The target is cytochrome c from Bacteroidota: MTRNTCIFLLTSLFMMAGVAESCKETPYTQGKILYENFCENCHMRDGSGLEGLIPPLAGADFLKHNPEKIPCIIRKGLNEPIVVNGQTYDQEMSAVPNLSDFEITNVINYINSAWGNDYGYVKLEDVRRALEACPLYE

The starting binder is a nanobody, numbered sequentially along its chain: QVQLVESGGGLVQAGGSLRLSCVVSGSVDNFIFMGWYRQAPGKQRELVAAIAENDKTHYVDSVKGRFTISKDNAKKTVYLQMNSLKPEDTADYFCNLLLNMSGPDNVWGQGTQVTVSS

This is the structural model for those sequences.
């Protein structure tokens, strides 16, 4: 290759690397929008929560170990203490009742893959199954 | 309707102190936290400190050890004691109440300006 050809190829690789990083930040775009609208006010944009007050979603052992509980927490809220990363959180979480099963699935998959999380992919059918098993509350 | 009214802002020299107050009017049940946010010119609004109904608190790192949030339930007031003020603390300070109704709902005050001169 000539010197000019090598320079052009290096520029192309740099642009492709930039595109890859942009794509990494946008999987589950609908889930991100739902998070920003319904979750960010409490759990913060970076999923850090407020230590001692609002549990983190970023790096959270509770979410990693209890994926089957998350749909019901979103649909019905949470009014019992939980332990996240060795710390007890007993602040009540209100339900988010206006989200469909599909929207709940999207926001969970965003959370599970955001901020360095690797909690895994959740299927719509698994979310629906979990929601059918929620406690019967008004 | 719930309303928030801040007071206590002003001009202060670096190293000085201010105490912000935020009075809540109206009926408030089931709130998630009360908090103070700030917004410097050209910057996004950022959380400074929060206090839950059970008095648990949270502070951002830049104010830990200098700022103290507290509340008085009988007076329906939240306070921010700001000590060892720095020019970087210059901002509009907003009181916030995050309600636990049909999902989270923020109530904001109009803000109070804090200016820290060097």
């Amino acid at each position: 290759m000539t010197r000019n050809t090598c320079i052009f190829l290096l520029t192309s690789l740099f642009m492709m690397a930039g595109v890859a990083e942009s794509c990494k930040e946008t999987p589950y775009t609908q889930g991100k929008i739902l998070y920003e609208n319904f979750c960010e006010n409490c759990h913060m944009r970076d999923g850090s929560g407020l230590e001692g007050l609002i549990p983190p979603l970023a790096g959270a052992d509770f979410l990693k170990h209890n994926p089957e509980k998350i749909p019901c927490i979103i649909r019905k809220g949470l009014n019992e203490p939980i332990v996240v990363n060795g710390q007890t959180y007993d602040q009540e979480m209100s339900a988010v009742p206006n989200l469909s099963d599909f929207e709940i699935t999207n926001v969970i998959n965003y959370i599970n893959s955001a901020w360095g999380n690797d909690y895994g992919y959740v299927k719509l059918e698994d979310v629906r199954r979990a929601l059918e098993a929620c406690p019967l509350y008004e | 309707q719930v309303q928030l009214v801040e007071s206590g802002g002003g001009l202060v020299q670096a190293g000085g102190s201010l105490r912000l107050s935020c009075v809540v009017s109206g009926s408030v049940d089931n709130f998630i936290f009360m908090g103070w946010y700030r917004q410097a010119p050209g910057k996004q609004r950022e959380l400074v400190a929060a206090i839950a109904e059970n008095d648990k608190t949270h502070y951002v790192d830049s104010v830990k050890g200098r700022f103290t949030i507290s509340k008085d339930n009988a007076k329906k007031t939240v306070y921010l004691q700001m000590n060892s003020l720095k020019p970087e603390d210059t901002a509009d300070y907003f009181c916030n109440l995050l309600l636990n109704m049909s999902g989270p709902d923020n109530v904001w005050g109009q803000g109070t300006q804090v200016t820290v001169s060097s």

All structures and effects on binding here are a prediction model's presumably reasonable guesses, and none has been measured.

The first design combines N30S in CDR1 with M101P, G103K and N106Q in CDR3. In the starting binder, Asn30 and Gly103 have no stable partner, Met101 grazes target Ser94, and Asn106 just reaches target Asn41. The predicted effect is positive, and this design becomes the parent. Gln106 now packs against target Asn41, while the other new residues make no lasting contact and binder Asn54 loses its hydrogen bond to target Asp90. Glutamine's extra methylene may supply useful reach, but its share cannot be separated from the rest.

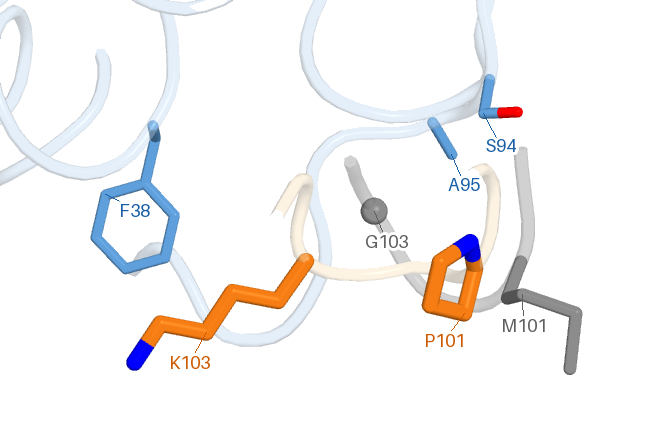
M101P and G103K near target Phe38, Ser94 and Ala95, with old side chains in gray, new ones in orange and target residues in blue. Only one of the repeated predictions is pictured each time, with dashes for its possible hydrogen bonds; the text counts only contacts that most of the models share.

Next come I32S, A52Q and P104E. In the parent, Ile32 rests on target Cys42, Ala52 brushes target Leu53 and Gln91, and Pro104 makes a backbone hydrogen bond to target Asn41. The design is expected to reduce affinity sharply and is set aside. No reliable binding mode emerges, so there are no new contacts to inspect. Losing a nonpolar contact, crowding position 52 and loosening CDR3 are all plausible causes.

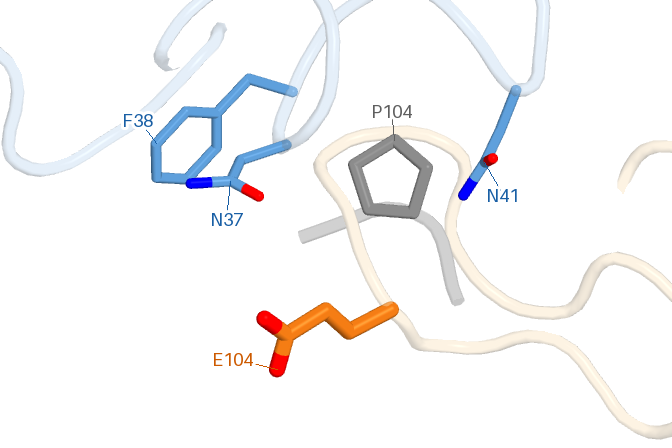
P104E beside target Asn37, Phe38 and Asn41.

F33H, H58Y and S102T are tried together. Binder Phe33 lies against target Met44 and Leu50, and Ser102 skims target Pro97. Binder His58 covers target Leu50, Glu51 and Leu53, with a hydrogen bond to the Glu51 backbone. This design underperforms badly in silico and cannot be placed with confidence. A polar imidazole at position 33 may be a poor partner for methionine and leucine, though the other replacements could contribute.

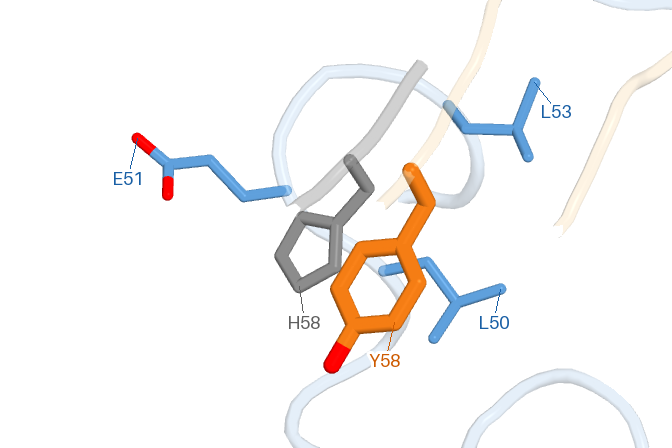
H58Y with target Leu50, Glu51 and Leu53.

The following design pairs D29S and E53S with two reversions, P101M and Q106N. Of the binder residues replaced, only Gln106 has a consistent partner, target Asn41. The combination is predicted to be strongly deleterious, and no convincing complex forms. Undoing part of the earlier CDR3 change may cost both proline's rigidity and glutamine's reach, but two negative charges disappear at the same time.

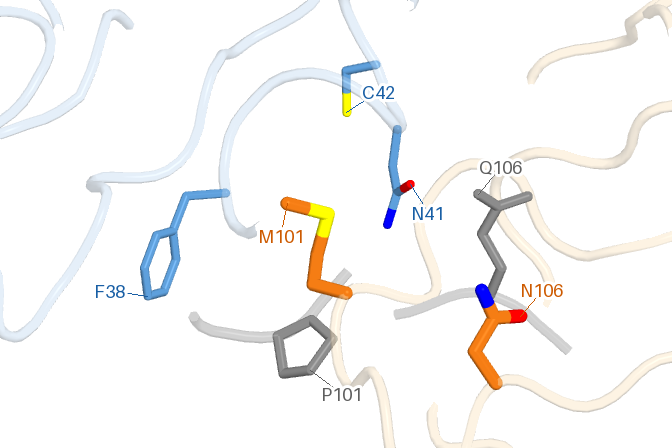
P101M and Q106N near target Phe38, Asn41 and Cys42.

I32T, S102M and D105G alter the binder's packing on target Cys42 and its light contacts with target Pro97 and Asn41, respectively. The predicted effect is negative, so the parent stays. The binder shifts, leaving Thr32 and Gly105 without partners and Met102 just within reach of target Phe38. Binder Phe33 trades target Leu50 for Ile54 and Gln91, while His58 and Gln106 stop packing against target Glu51 and Asn41. A more polar residue 32 and a more flexible CDR3 could both unsettle the fit.

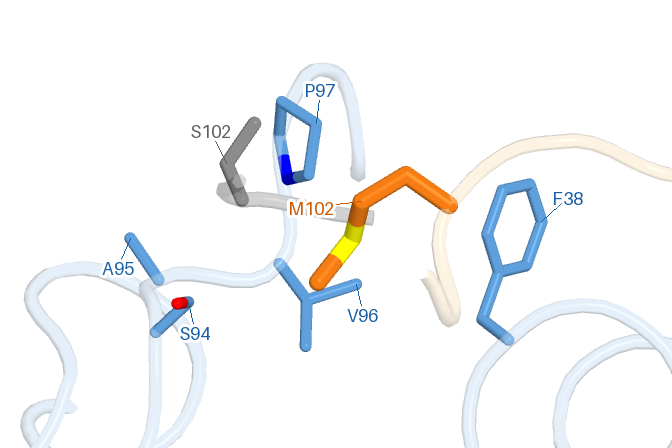
S102M with target Phe38 and the stretch from Ser94 to Pro97.

Another design carries A50Y, A52W and S102Q. Binder Ala50 lightly touches target Leu50 and Leu53, Ala52 sits by target Leu53 and Gln91, and Ser102 by target Pro97. A large loss of affinity is expected, and the model finds no dependable placement. The two alanines probably lie too close to the target loops to leave room for aromatic rings.

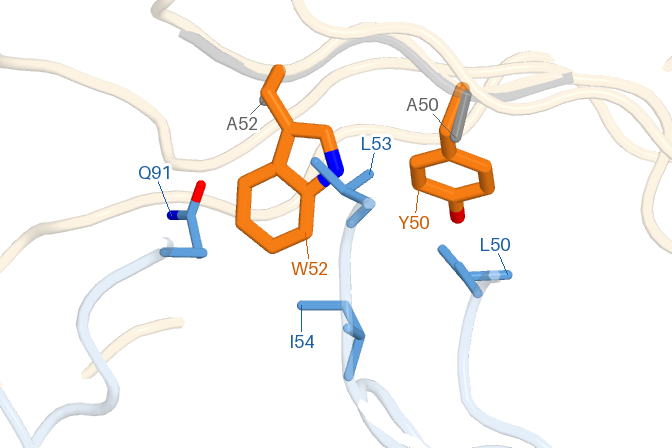
A52W and A50Y among target Leu50, Leu53, Ile54 and Gln91.

I32L, A50L and A52L put leucine at the binder's contact with target Cys42 and at both alanines facing target Leu53. In silico, the design underperforms the parent by a wide margin, with no well-defined complex. Leucine suits a nonpolar patch chemically, so size and shape are the likelier problems.

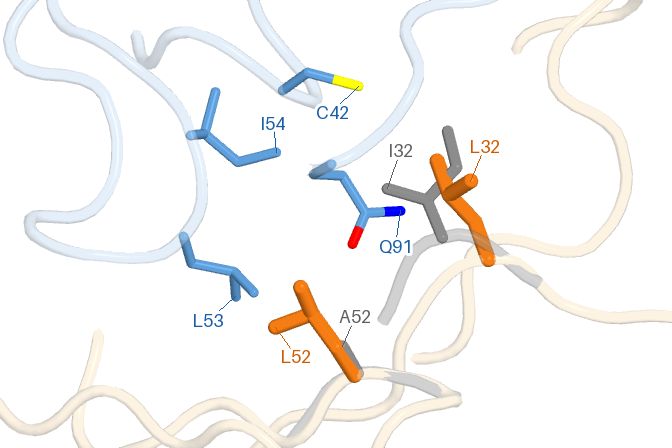
I32L and A52L near target Cys42, Leu53, Ile54 and Gln91.

The next set is I32T, N54L and S102I. The parent's Ile32 packs against target Cys42, while Asn54 and Ser102 only graze target Gln91 and Pro97. The predicted effect is strongly negative, and the binding mode is unresolved. Both designs containing Thr32 have now lost ground, which suggests a preference for isoleucine, although both also replace Ser102.

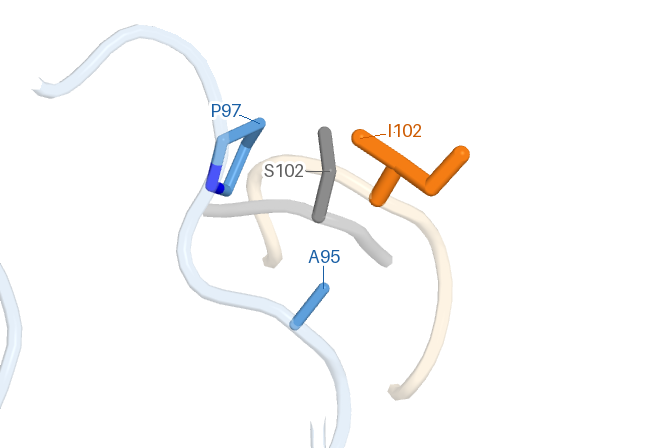
S102I beside target Ala95 and Pro97.

F31Y, H58A and N100S follow. Binder Phe31 and Asn100 make no persistent contact, whereas His58 has its packing and hydrogen bond on the target loop from Leu50 to Leu53. The design is predicted to be neutral, and the parent is kept. Ala58 still packs against both target leucines but gives up Glu51, and Tyr31 and Ser100 remain unengaged. Binder Lys103 picks up target Asn37, while Phe33 and Gln106 lose their packing on target Leu50 and Asn41. The histidine's hydrogen bond appears dispensable.

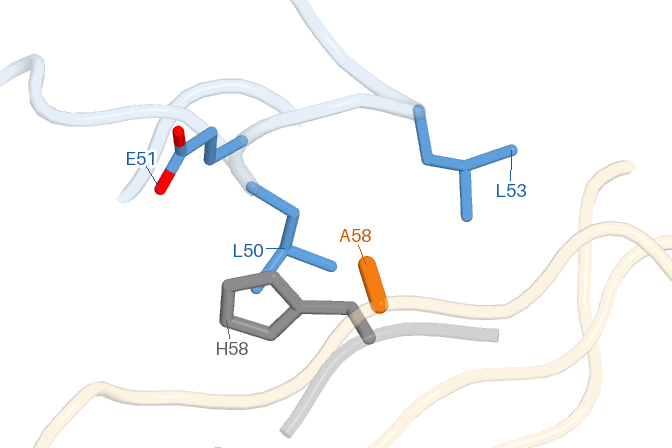
H58A facing target Leu50, Glu51 and Leu53.

The next design brings together F33S, H58M and L98T. In the parent, Phe33 rests on target Met44 and Leu50, His58 holds the target loop around Glu51, and Leu98 lies against target Asn41 and Cys42. These replacements are expected to reduce affinity greatly, and the binder has no settled position on the target. Serine and threonine probably remove too much nonpolar surface, though the methionine's part cannot be judged separately.

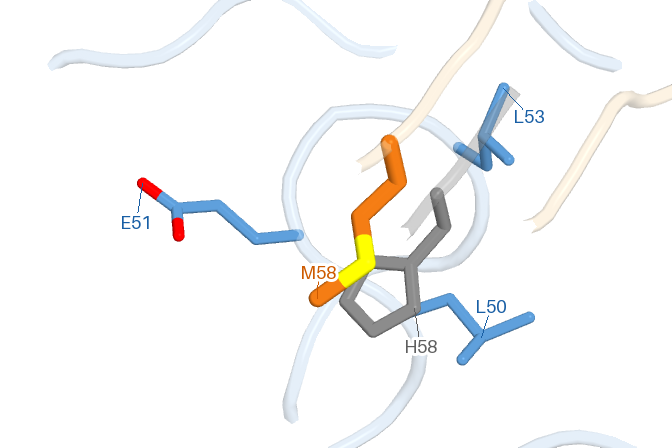
H58M near target Leu50, Glu51 and Leu53.

N100T, D105L and Q106H all fall in CDR3. Binder Asn100 has no regular partner, while Asp105 brushes target Asn41 and Gln106 packs against it. The design underperforms in silico, so the parent remains. His106 keeps the packing on target Asn41 and adds a hydrogen bond to its backbone, Leu105 only grazes the same residue, and Thr100 stays free. Binder Phe33 gains target Ile54 and binder Pro104 gains target Cys42, but Ile32 loses its packing on that cysteine. That loss may outweigh the additions, although the contacts do not clearly explain the result.

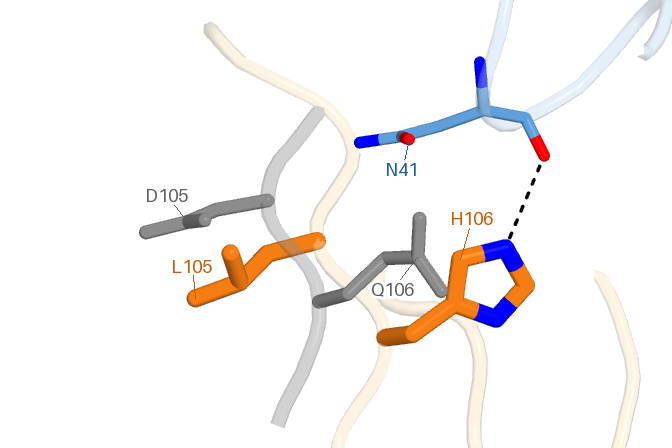
Q106H and D105L beside target Asn41.

Another design combines N54S with H58A and N100S. In the parent, Asn54 brushes target Gln91, His58 lies on the target loop around Glu51, and Asn100 is free. This set is expected to enhance affinity and becomes the new parent. Ala58 holds target Leu50 and Leu53, Ser100 grazes target Ser94, and Ser54 has no stable partner. The binder moves so that its Phe33 meets target Ile54 and Gln91 and its Lys56 hydrogen-bonds to the backbone of target Gly52. In exchange, binder Ile32, Phe33 and Leu98 stop packing against target Cys42, Leu50 and Asn41, respectively. Comparison with the earlier neutral design carrying H58A and N100S points to N54S, perhaps because a smaller residue lets CDR2 settle differently, but the two also differ at position 31.

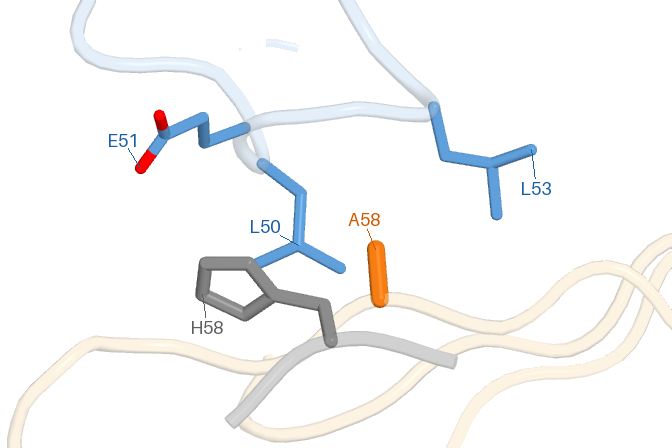
H58A alongside target Leu50, Glu51 and Leu53.

On this parent come F33N, A50V and S102T. Binder Phe33 now lies against target Leu53, Ile54 and Gln91, with Ala50 close to target Leu50 and Leu53 and Ser102 skimming target Asn37 and Phe38. The replacements are predicted to be highly deleterious, leaving no trustworthy placement. Asparagine probably cannot stand in for a nonpolar ring, and the two β-branched residues may add crowding.

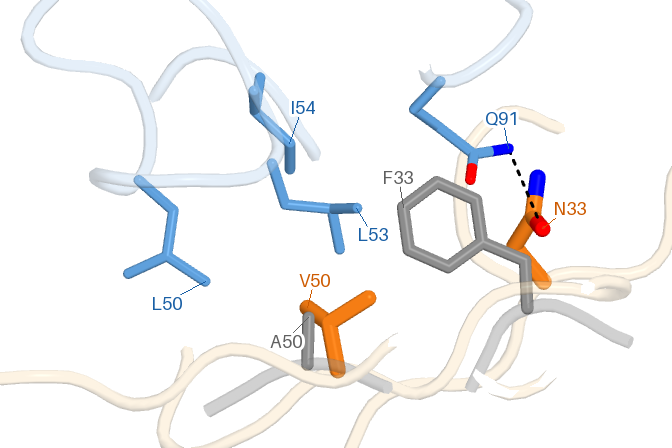
F33N and A50V with target Leu50, Leu53, Ile54 and Gln91.

D29S, F31Y and P104S change peripheral binder residues: Asp29 and Phe31 have no regular contact, and Pro104 only grazes target Asn37. The design outperforms the parent in silico and takes its place. None of the new side chains engages the target steadily, but the binder shifts again. Its Pro101 gains packing on target Ser94 and Val96, Leu98 regains target Asn41, and Phe33 leaves target Leu53, Ile54 and Gln91. Direct contacts at the replaced sites do not explain the gain, which may come from a change in loop shape.

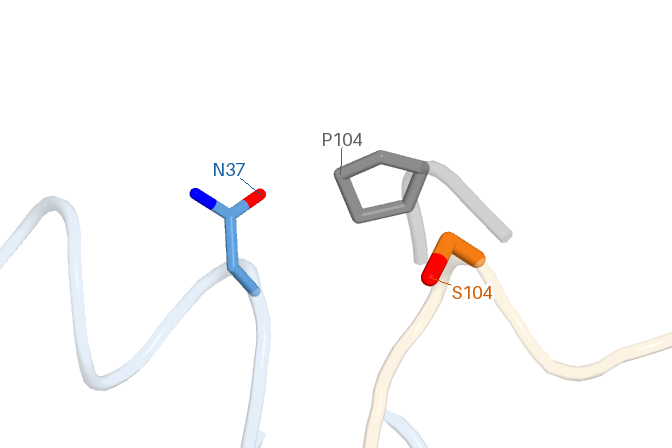
P104S next to target Asn37.

I32W, A58I and P101Y each enlarge a contacting residue. Binder Ile32 sits on target Cys42, Ala58 on target Leu50 and Leu53, and Pro101 on target Ser94, Val96 and Pro97. Affinity is expected to fall steeply, and no credible complex is found. These sites may already be closely fitted, so that the added bulk pushes the surfaces apart.

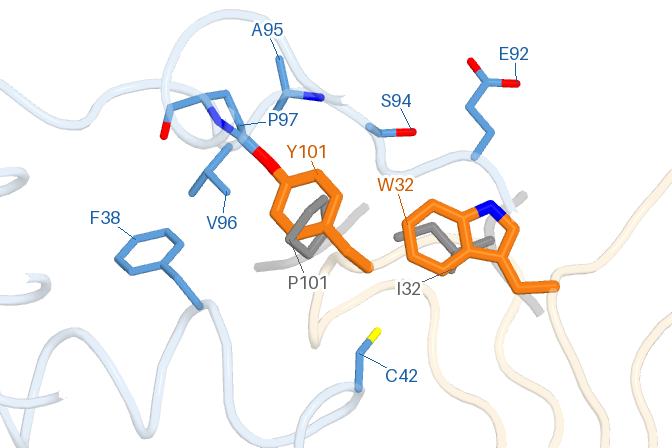
P101Y and I32W near target Cys42, Ser94, Val96 and Pro97.

The next design makes F33L, A52S and A58Y. The parent's Phe33 packs against target Cys42, Ala52 brushes target Leu53 and Gln91, and Ala58 meets target Leu50 and Leu53. The predicted effect is neutral, and the replacements are not carried forward. Leu33 rests on target Leu53, Ser52 hydrogen-bonds to target Gln91, and Tyr58 packs against target Leu50. Gains and losses seem to balance. Since tyrosine is tolerated here, H58Y is a less likely sole cause of the earlier loss with F33H and S102T, though the parent differs.

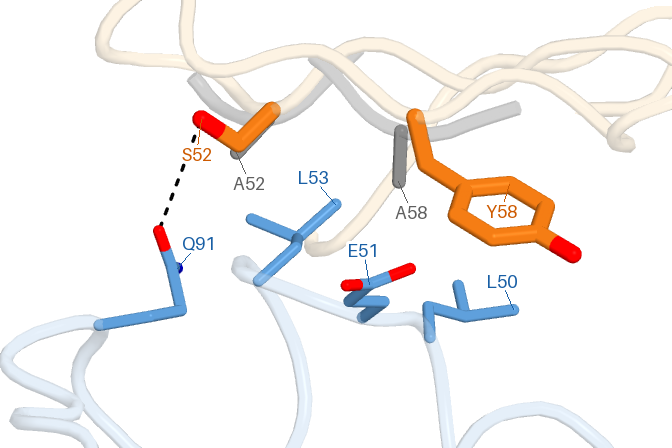
A58Y and A52S with target Leu50, Glu51, Leu53 and Gln91.

A52V, A58I, L98Y and S102Y are also tried. Binder Ala52 and Ala58 flank target Leu53, Leu98 packs against target Asn41, and Ser102 against target Phe38. The design underperforms severely in silico, without a reliable binding mode. Two tyrosines may overfill the space along the target helix, while valine and isoleucine may fit poorly against the neighbouring loop.

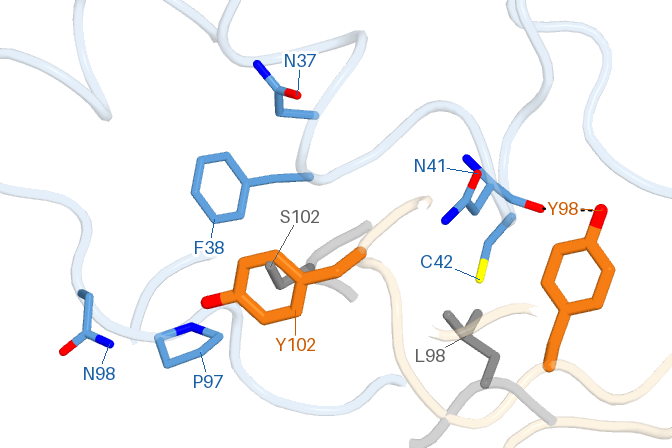
S102Y and L98Y near target Asn37, Phe38, Asn41 and Cys42.

The best design overall is therefore the one that introduces D29S, F31Y and P104S, while retaining N30S, N54S, H58A, N100S, M101P, G103K and N106Q. It far outperforms the starting nanobody in silico, although its modelled interface is only moderately confident.

Its sequence is: QVQLVESGGGLVQAGGSLRLSCVVSGSVSSYIFMGWYRQAPGKQRELVAAIAESDKTAYVDSVKGRFTISKDNAKKTVYLQMNSLKPEDTADYFCNLLLSPSKSDQVWGQGTQVTVSS

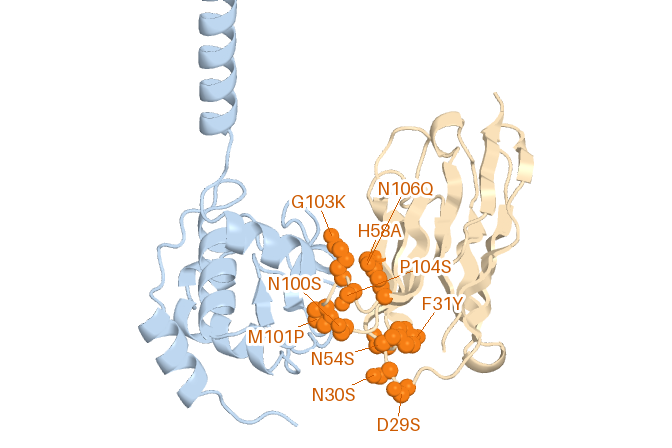
The final complex, with the target in pale blue, the binder in pale orange and side chains that differ from the start as orange spheres.

Against this target, the predictions favor a binder that fits three patches closely. On the target helix, binder Ile32 and Phe33 cover Cys42, Leu98 meets Asn41, Ser102 meets Phe38, and Lys103 makes a backbone-to-backbone hydrogen bond with Asn37. On the following target loop, binder Leu47 packs against Met44 and Leu50, Ala58 against Leu50 and Leu53, and Lys56 against Leu53. Target Glu51 forms a salt bridge there with binder Lys64, though it also lies near the like-charged binder Asp61. On the target loop from Asp90 to Pro97, binder Lys56 pairs with Asp90, Ser54 hydrogen-bonds to Gln91, and Pro101 lies across Ser94, Val96 and Pro97.

The favored binder side chains are nonpolar at 32, 33 and 98, with isoleucine at 32, phenylalanine or leucine at 33, and leucine at 98. Small residues are favored at 50, 52, 54 and 102, proline at 101, and lysines opposite the two target acids. Alanine suffices at 58, where tyrosine can also fit. The predictions argue against polar replacements of the nonpolar residues, large aromatic rings at 32, 98 or 101, and branched or bulky side chains at 50, 52 and 102. Because every design changes several residues at once, these preferences are patterns across designs, with no single replacement tested alone.